The target is the flagellar protein FliT from Pantoea.

Target sequence: MNAAEHPAMQLSLRLLALQEQQEWEAFCALAPDYLAALEALLAEARQASRDDARLLLRQLQLKDREMTRHLQARLATLSASMARLQQGKTCCQRYAAQMPRSPFPARF

Starting nanobody, numbered sequentially along the chain: EVQLVESGGGLVQAGGSLRLSCVASGIGAPLKLMAWYRQPPGNERDWVATIYESYIRYADSVKGRFTVSRDNAKNTLYLQMNSLEPEDTATYYCWDYRRRIWGQGTLVTVSS

Modelled complex:
């Protein structure tokens, strides 16, 4: 088995490139194909050389860890952005709560 | 929805050939990562071959004897089986990994 040609490896490299480009919608659209390709590789490993499959699986584990690290970094960035948006929302809510119900006098 | 229908099975003598077809029916549903499996009588399903774009891989037991191909215009996957042996006797299924659907299967019996 040529590890570089297996769809699981090709798709992992495409997913890593999408993470690098910050193309997150495309990443999410492609990820199920990668998961299906991993399932296919496991089925193939039962009926083919175990040594080739073990090498490919080790290489894919490294790529998967890299993808996971990038996803964790993305989540941290999103969490920080959400925290800043929540702080802004809280400030706006506090301002609105301090406003009189009508700042205009009842008479002109 | 997508449905897979295999055909082309039958009885053949050892050394003979058969060509199986798997036709996908469904609206706008291109085939991507597909496989052939076979289930010998009384046994579990065994992987036979995988096809994805230009990538094709075969189980060692069928290398050089079986050939997978596809016709994307017809949403059809083929399995050409040559030099058939009695141990090739099984129900043959196509499998769509992405959609996780099996075909109905087509029985191949190889006699001595």
């Amino acid at each position: 088995m040529n590890a570089a040609e297996h769809p699981a490896m090709q798709l992992s490299l495409r997913l890593l490139a999408l993470q690098e480009q910050q193309e997150w919608e495309a990443f999410c659209a492609l990820a199920p194909d990668y998961l299906a390709a991993l399932e296919a590789l496991l089925a193939e490993a039962r009926q083919a050389s175990r040594d080739d499959a073990r090498l490919l699986l080790r290489q894919l584990q490294l790529k998967d860890r890299e993808m996971t690290r990038h996803l964790q970094a993305r989540l941290a960035t999103l969490s920080a952005s959400m925290a800043r948006l929540q702080q802004g929302k809280t400030c706006c809510q506090r301002y609105a709560a301090q406003m009189p119900r009508s700042p205009f006098p009842a008479r002109f | 929805e997508v449905q897979l229908v295999e055909s082309g099975g039958g009885l053949v003598q050892a050394g003979g050939s058969l060509r199986l077809s798997c036709v996908a029916s469904g609206i706008g549903a291109p085939l991507k990562l597909m496989a052939w499996y076979r289930q010998p009588p009384g046994n579990e399903r065994d992987w036979v071959a995988t096809i994805y774009e230009s990538y094709i891989r075969y189980a060692d037991s069928v290398k050089g004897r079986f050939t997978v191909s596809r016709d994307n215009a017809k949403n059809t996957l083929y399995l050409q089986m040559n030099s058939l042996e009695p141990e090739d006797t099984a129900t043959y299924y196509c499998w769509d990994y992405r959609r996780r659907i099996w075909g109905q299967g087509t029985l191949v019996t190889v006699s001595s």

All structures and binding effects described here are computed, and none has been measured in an experiment.

The first design carries S54D, at a CDR2 serine that makes no lasting contact with the target. Predicted affinity is essentially unchanged. The aspartate finds no partner either, and the binder's R57 loses touch with target M1. Position 54 probably lies too far from FliT for its charge to matter, and the starting nanobody remains the parent.

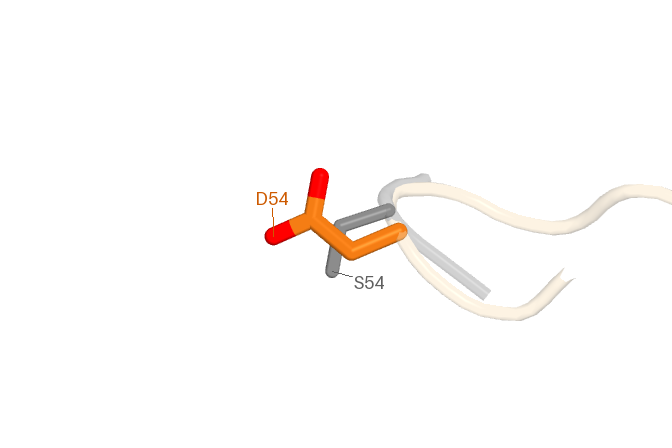
Close-up of S54D, with no target residue near enough to draw; in the close-ups the old side chain is gray, the new one orange and target residues blue. Only one of the repeated predictions is pictured each time, with dashes for its possible hydrogen bonds; a bond that most other predictions lack is treated as absent in the text.

K32N replaces a CDR1 lysine that forms a salt bridge with target D33. The mutation is predicted to leave the stability of the complex much as it was, and it is not retained. Asparagine only grazes D33. The bridge may be worth little, as is common for exposed ion pairs that compete with water.

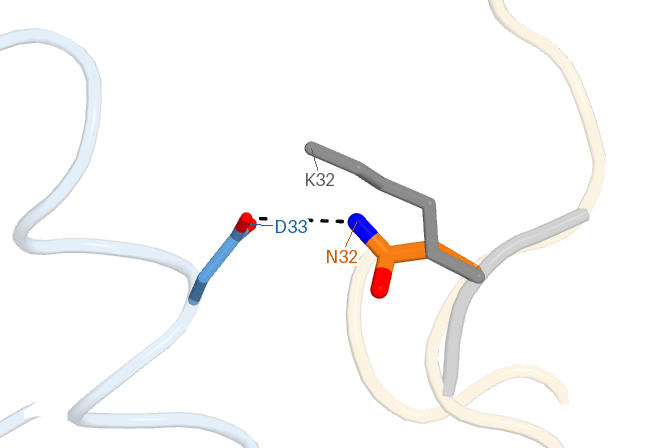
K32N beside target D33.

Target D33 also pairs with the binder's R98, a CDR3 residue that lies against target P32. With R98I, predicted affinity holds steady and the parent is kept. Isoleucine merely brushes target D33 and A36, while the binder's R57 gains a salt bridge to target D52. The ion pair at position 98 appears dispensable, at least with the binder's K32 still present.

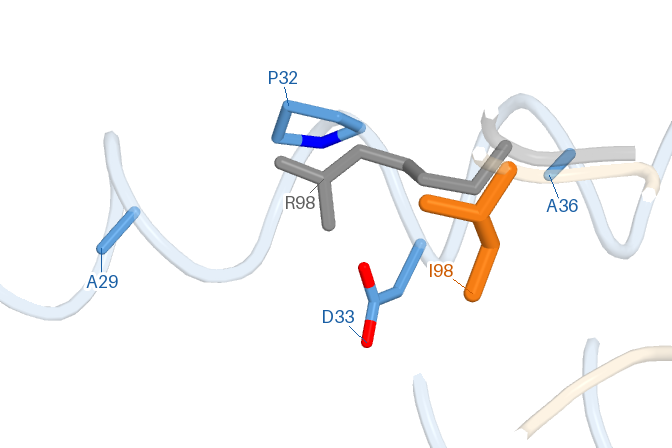
R98I with target A29, P32, D33 and A36.

Y52F+Y55R alters two CDR2 tyrosines. Y52 rests on target P7, and Y55 covers target E5, H6 and P7 while hydrogen bonding to target E44. The pair is predicted neither to stabilize nor to destabilize the complex, so it is dropped. Phenylalanine reaches target L11 as well as P7, and arginine stays against E5 and P7, bonding to the E5 backbone. The binder's Y55 and T50 bonds to E44 are gone, but its Y58 and D60 form hydrogen bonds with target R50 and S49, respectively. These gains and losses may cancel.

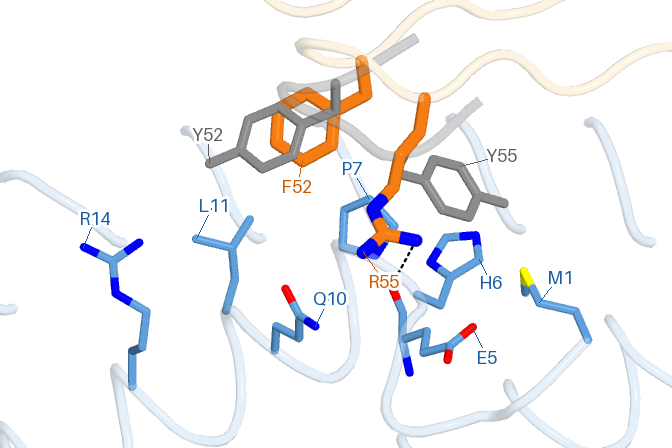
Y52F+Y55R with target residues including E5, H6, P7 and L11.

K32L exchanges the lysine paired with target D33 for a hydrophobic residue. There is no appreciable change in predicted affinity, and the parent stands. Leucine makes no stable contact, although the binder's L33 and Y97 extend to target A40 and A36, respectively. Since neither a polar nor an apolar replacement matters, position 32 seems to contribute little.

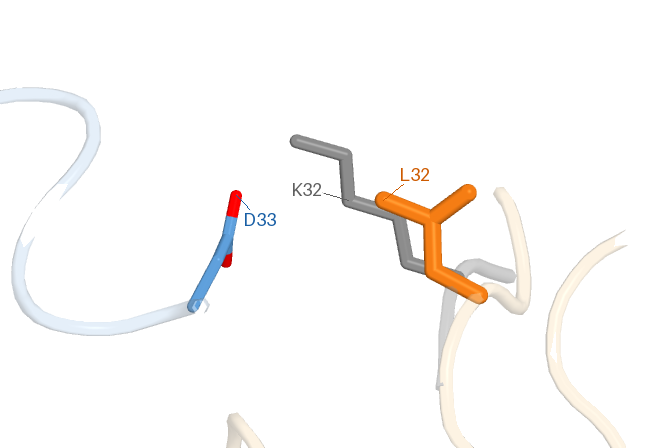
K32L near target D33.

Y55S removes the ring that spans target E5, H6 and P7, and with it the hydroxyl bonded to target E44. The predicted stability of the complex is about the same, and the serine is not adopted. It hardly reaches P7. The binder's T50 again lets go of E44, while its Y58 and D60 again bond to the target loop at S49 and R50, which may compensate for the missing ring.

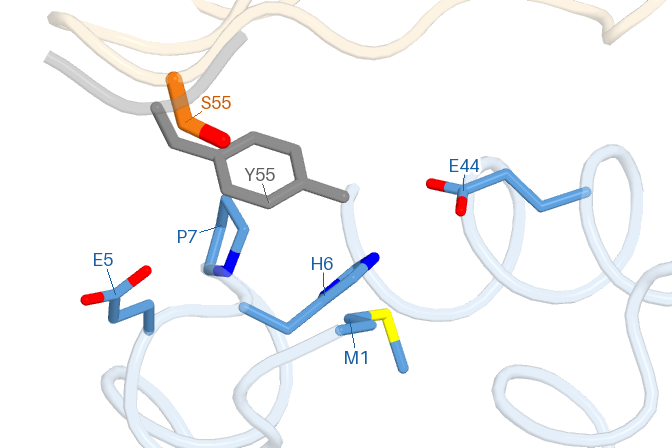
Y55S with target M1, E5, H6, P7 and E44.

Y55H puts a smaller, more polar ring in place of the same tyrosine, against target E5 to P7 and E44. Predicted affinity stays level, leaving the parent in place. Histidine contacts P7 and hydrogen bonds to the E5 backbone, and the rest of the interface shifts as it did with serine. The target's N-terminal segment appears to accept quite different neighbors.

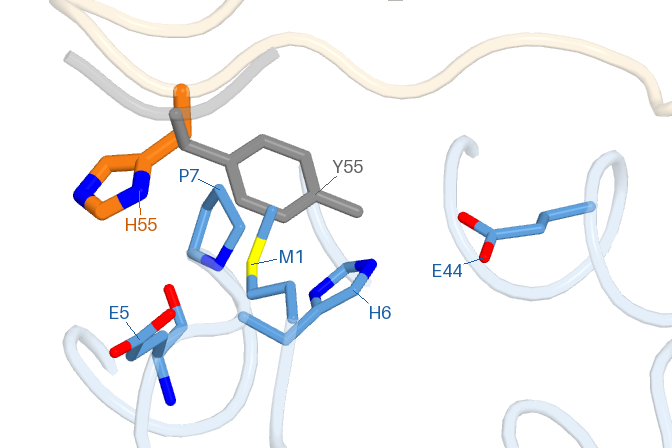
Y55H with target M1, E5, H6, P7 and E44.

Y55H+Y97R combines that histidine with a mutation in CDR3, where Y97 lies over target E39 and A40. This design is predicted to destabilize the complex and is discarded. H55 behaves as before. R97 lies along target A36 and A40 without forming a salt bridge to E39, and the binder's L33 loses target A37. Because Y55H alone is neutral, the arginine is the likely cause, perhaps because it brings an unpaired charge onto a patch of alanines.

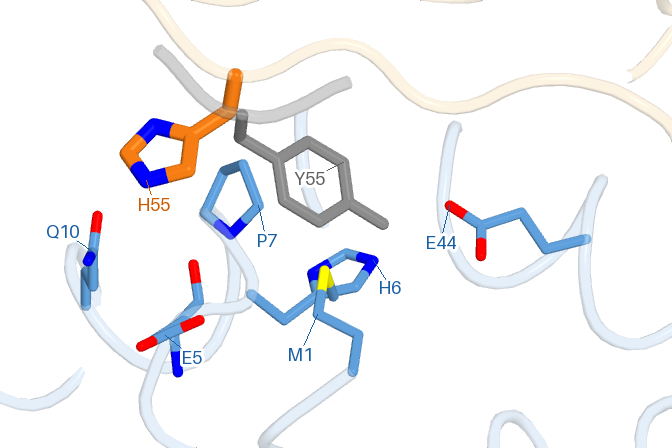
The Y55H mutation of Y55H+Y97R, with target residues including E5, H6, P7 and E44.

Y97L+R98K changes adjacent CDR3 residues, the tyrosine over target E39 and A40 and the arginine that meets target P32 and D33. Predicted affinity falls sharply, and the parent is retained. Leucine touches only A36, and lysine keeps the D33 bridge but leaves P32. Elsewhere the binder's W47 loses target Q47 and its T50 loses target E44, while its Y52 gains a hydrogen bond to target R14. Thinner coverage of the helix may contribute, but the contacts do not fully explain so large a fall, and neither mutation can be singled out.

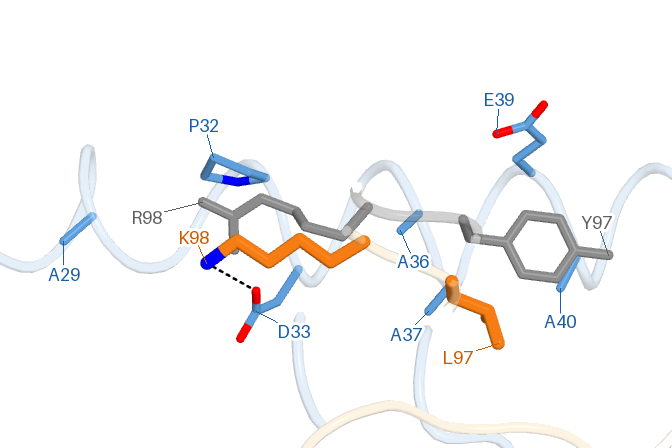
Y97L+R98K with target residues including P32, D33, A36, E39 and A40.

Y55N substitutes a small amide for the tyrosine that contacts target E5, H6, P7 and E44. The effect on predicted affinity is negligible, and the mutation is not kept. Like histidine, asparagine touches P7 and bonds to the E5 backbone. The binder's D60 forms a salt bridge with target R50, and its R57 approaches that same arginine, as in every Y55 variant so far. Favorable and repulsive charge contacts at this loop may offset each other.

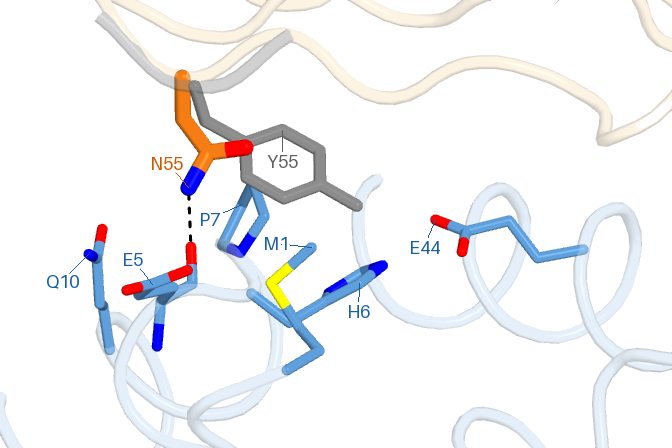
Y55N with target residues including E5, H6, P7 and E44.

R98L again removes the arginine that lies against target P32 and pairs with D33. The complex is predicted to be about as stable as with the parent, which is kept. Leucine settles against target D33 and A36, more closely than isoleucine does. Both results suggest that position 98 does not need a positive charge.

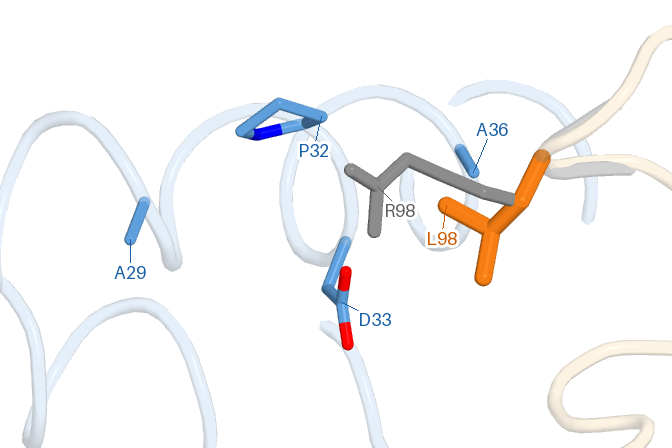
R98L with target A29, P32, D33 and A36.

Y52E+Y97L replaces the tyrosine on target P7 and the one over target E39 and A40. Predicted affinity scarcely moves, and neither mutation is carried forward. Glutamate contacts target P7 and A37 despite sitting near the like charge of target E44, and the salt bridge from the binder's K32 disappears. Leucine now covers both A36 and A40. It can therefore be tolerated at position 97, which suggests that the earlier loss with Y97L+R98K depends on the lysine or on the combination.

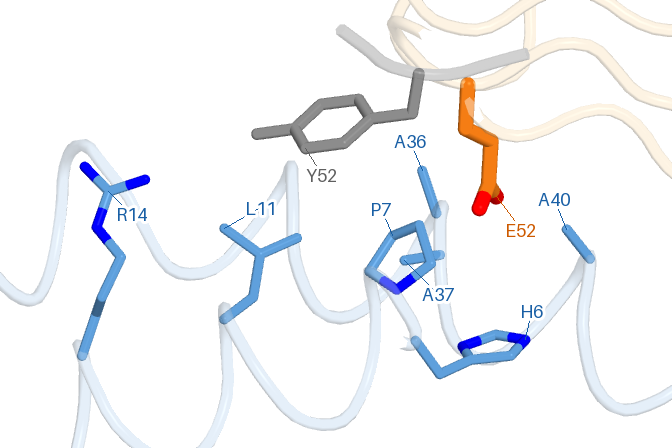
The Y52E mutation of Y52E+Y97L, with target residues including P7, L11, R14 and A37.

L33M+Y97D changes two residues facing the same target helix: L33 in CDR1 sits on A36 and A37, and Y97 on E39 and A40. The design is predicted to destabilize the complex severely and is set aside. No reliable binding arrangement emerges, so its contacts cannot be read. An aspartate beside target E39 and the alanines could suffer both repulsion and loss of hydration, although the methionine may share responsibility.

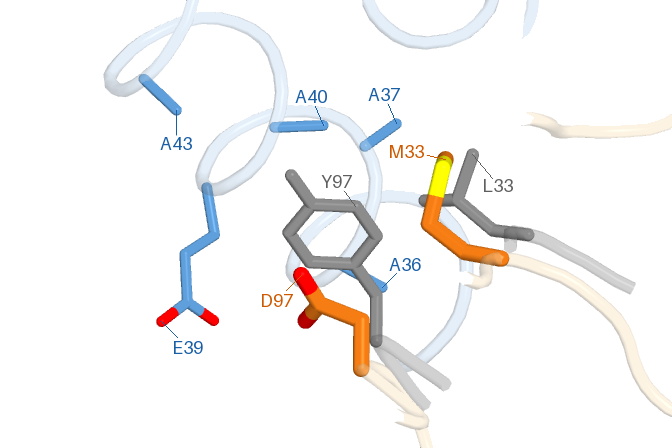
L33M+Y97D with target A36, A37, E39, A40 and A43.

K32N+R57S removes two positive charges, the lysine bridged to target D33 and the CDR2 arginine that touches target M1 and forms a salt bridge with target E44. Predicted affinity rises, and this design becomes the parent. N32 again only grazes D33, whereas S57 lies against E44 and hydrogen bonds to it. The binder's T50 gives up its own bond to E44, but its Y55 now leans on that glutamate, its L33 reaches target A40, and its D60 makes a backbone hydrogen bond with target Q47. As K32N alone is neutral, R57S probably supplies the gain. A short, uncharged side chain may let the surfaces close around E44 while avoiding repulsion from target R50.

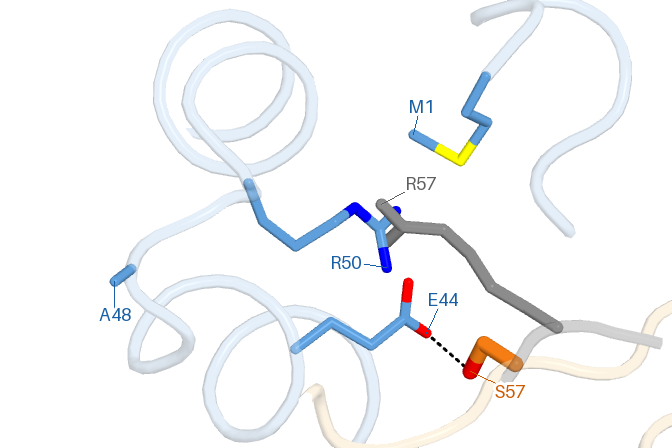
The R57S mutation of K32N+R57S, with target M1, E44, A48 and R50.

In the new parent, L33 touches target A36, A37 and A40, and Y97 touches target A36, E39 and A40. L33I+Y97I leaves predicted affinity roughly where it is and is not retained. Both isoleucines lose A40 but keep the other contacts. The binder's T50 moves against A40 and its W95 hydrogen bonds to E39, possibly making up the difference. Together with the leucine result, this suggests that position 97 can accommodate an apolar residue without a ring.

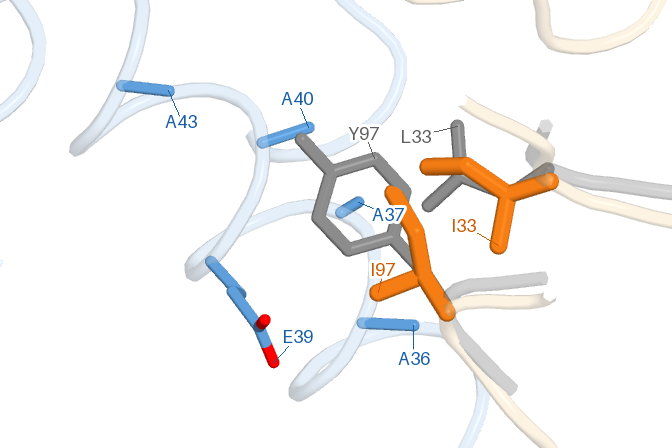
L33I+Y97I with target A36, A37, E39, A40 and A43.

T50K introduces a long, charged side chain at a CDR2 threonine that now only skims target A40. A steep fall in predicted affinity follows, and the parent is kept. The lysine itself looks well placed, with a salt bridge to target E44 and a hydrogen bond to the A40 backbone. However, the binder's W47 loses target A43, and its D60 loses hydrogen bonds to the backbone of target A48 and S49. The larger residue probably pushes the framework away from FliT, costing more than the ion pair returns.

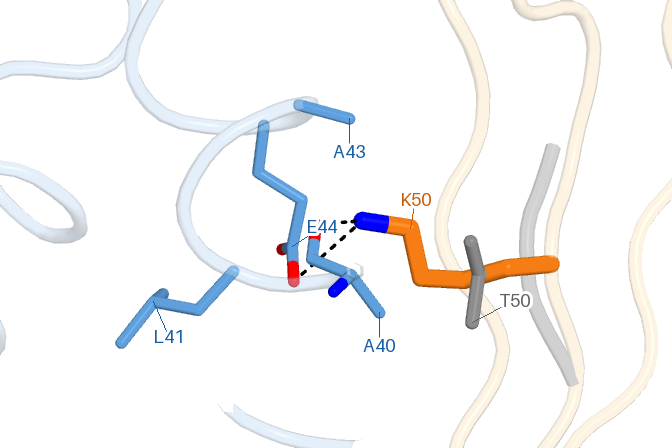
T50K with target A40, L41, A43 and E44.

Y52G+A59I removes the ring resting on target P7 and enlarges a CDR2 alanine that lightly touches target Q47. The mutations are predicted to destabilize the complex, and both are dropped. The nanobody binds in a different orientation in the model, with G52 just reaching target D33 and I59 making no persistent contact. Either the missing side chain or the added bulk could upset the original fit, and this design cannot distinguish them.

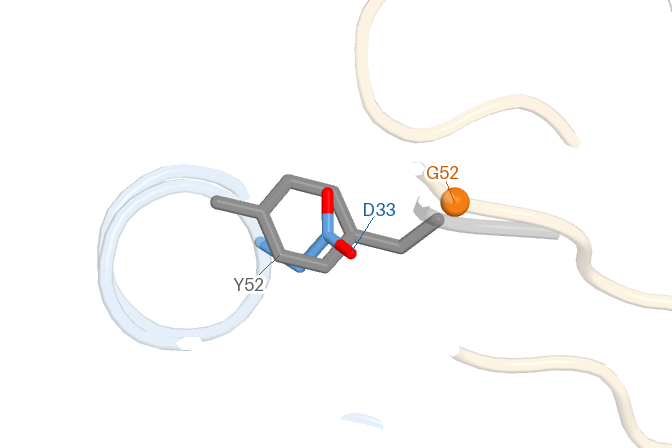
The Y52G mutation of Y52G+A59I near target D33, with the old binder superimposed on the new pose.

P30N replaces a CDR1 proline that has no regular contact with FliT. Predicted affinity is practically unaffected, so the parent stays. Asparagine also remains clear of the target, and the binder's L33 slips off target A40. Any added loop flexibility seems to be of little consequence.

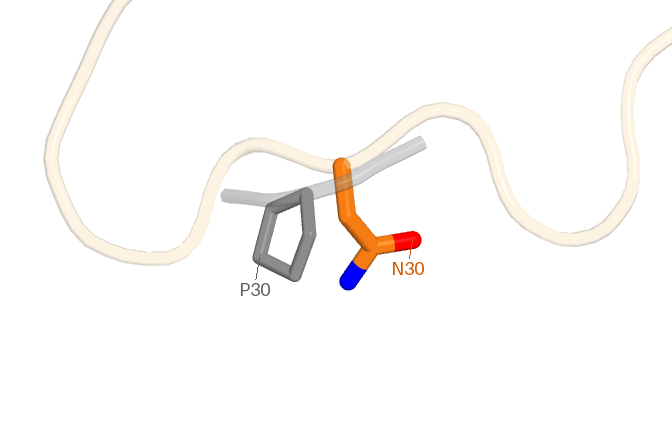
P30N, with no target residue near enough to draw.

L33A trims the leucine that lies over target A36, A37 and A40. The mutation is predicted to stabilize the complex and is carried forward. Alanine has no sustained target contact, but the binder's Y52 gains contacts with target L11 and A36 and a hydrogen bond to the backbone of target D33. The leucine may have been occupying space that the tyrosine uses better, so the benefit appears to come through a neighboring residue.

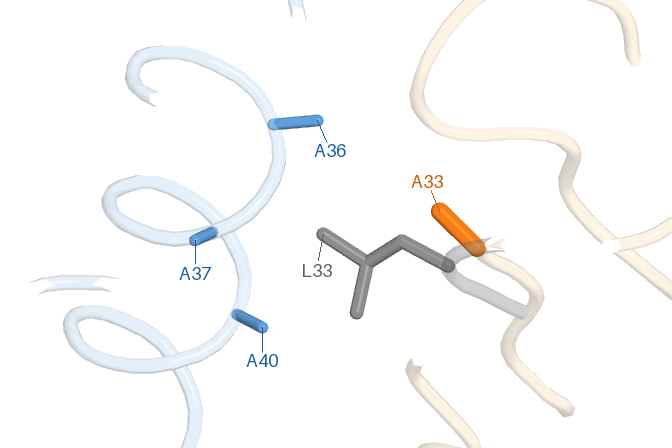
L33A with target A36, A37 and A40.

The best design overall is K32N+L33A+R57S, whose predicted affinity is far above that of the starting nanobody and whose interface is modelled with confidence.

Final sequence: EVQLVESGGGLVQAGGSLRLSCVASGIGAPLNAMAWYRQPPGNERDWVATIYESYISYADSVKGRFTVSRDNAKNTLYLQMNSLEPEDTATYYCWDYRRRIWGQGTLVTVSS

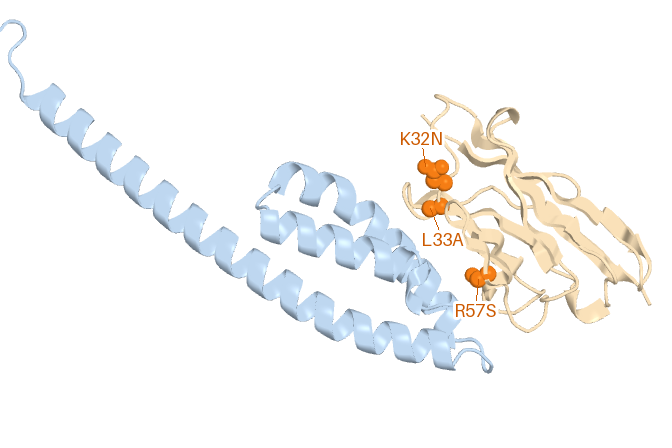
The whole final complex, with the target pale blue, the binder pale orange and the side chains that differ from the start shown as orange spheres.

The predictions favor a binder that fits closely along the alanine-rich FliT helix from P32 to E44. They favor a small residue at binder position 33, which appears to let Y52 lie across target P7, L11, A36 and A37. At position 57 they favor a short hydrogen-bonding side chain facing target E44, where Y55 also sits. Binder position 97 suits an uncharged, largely apolar residue over target A36, E39 and A40, with W95 and R100 supplying polar partners for E39. In the framework, the contacts worth preserving appear to be those of W47 with target A43, E44 and Q47, and of D60 with the target loop from Q47 to S49.

Binder positions 30, 32, 54, 55 and 98 tolerate the single substitutions tried. The predictions argue against a long, charged residue at binder position 50, a charge at 97, and the combinations Y97L+R98K and Y52G+A59I. Although the target surface carries several acidic residues, the modelled affinity seems to depend more on close fit than on salt bridges to them.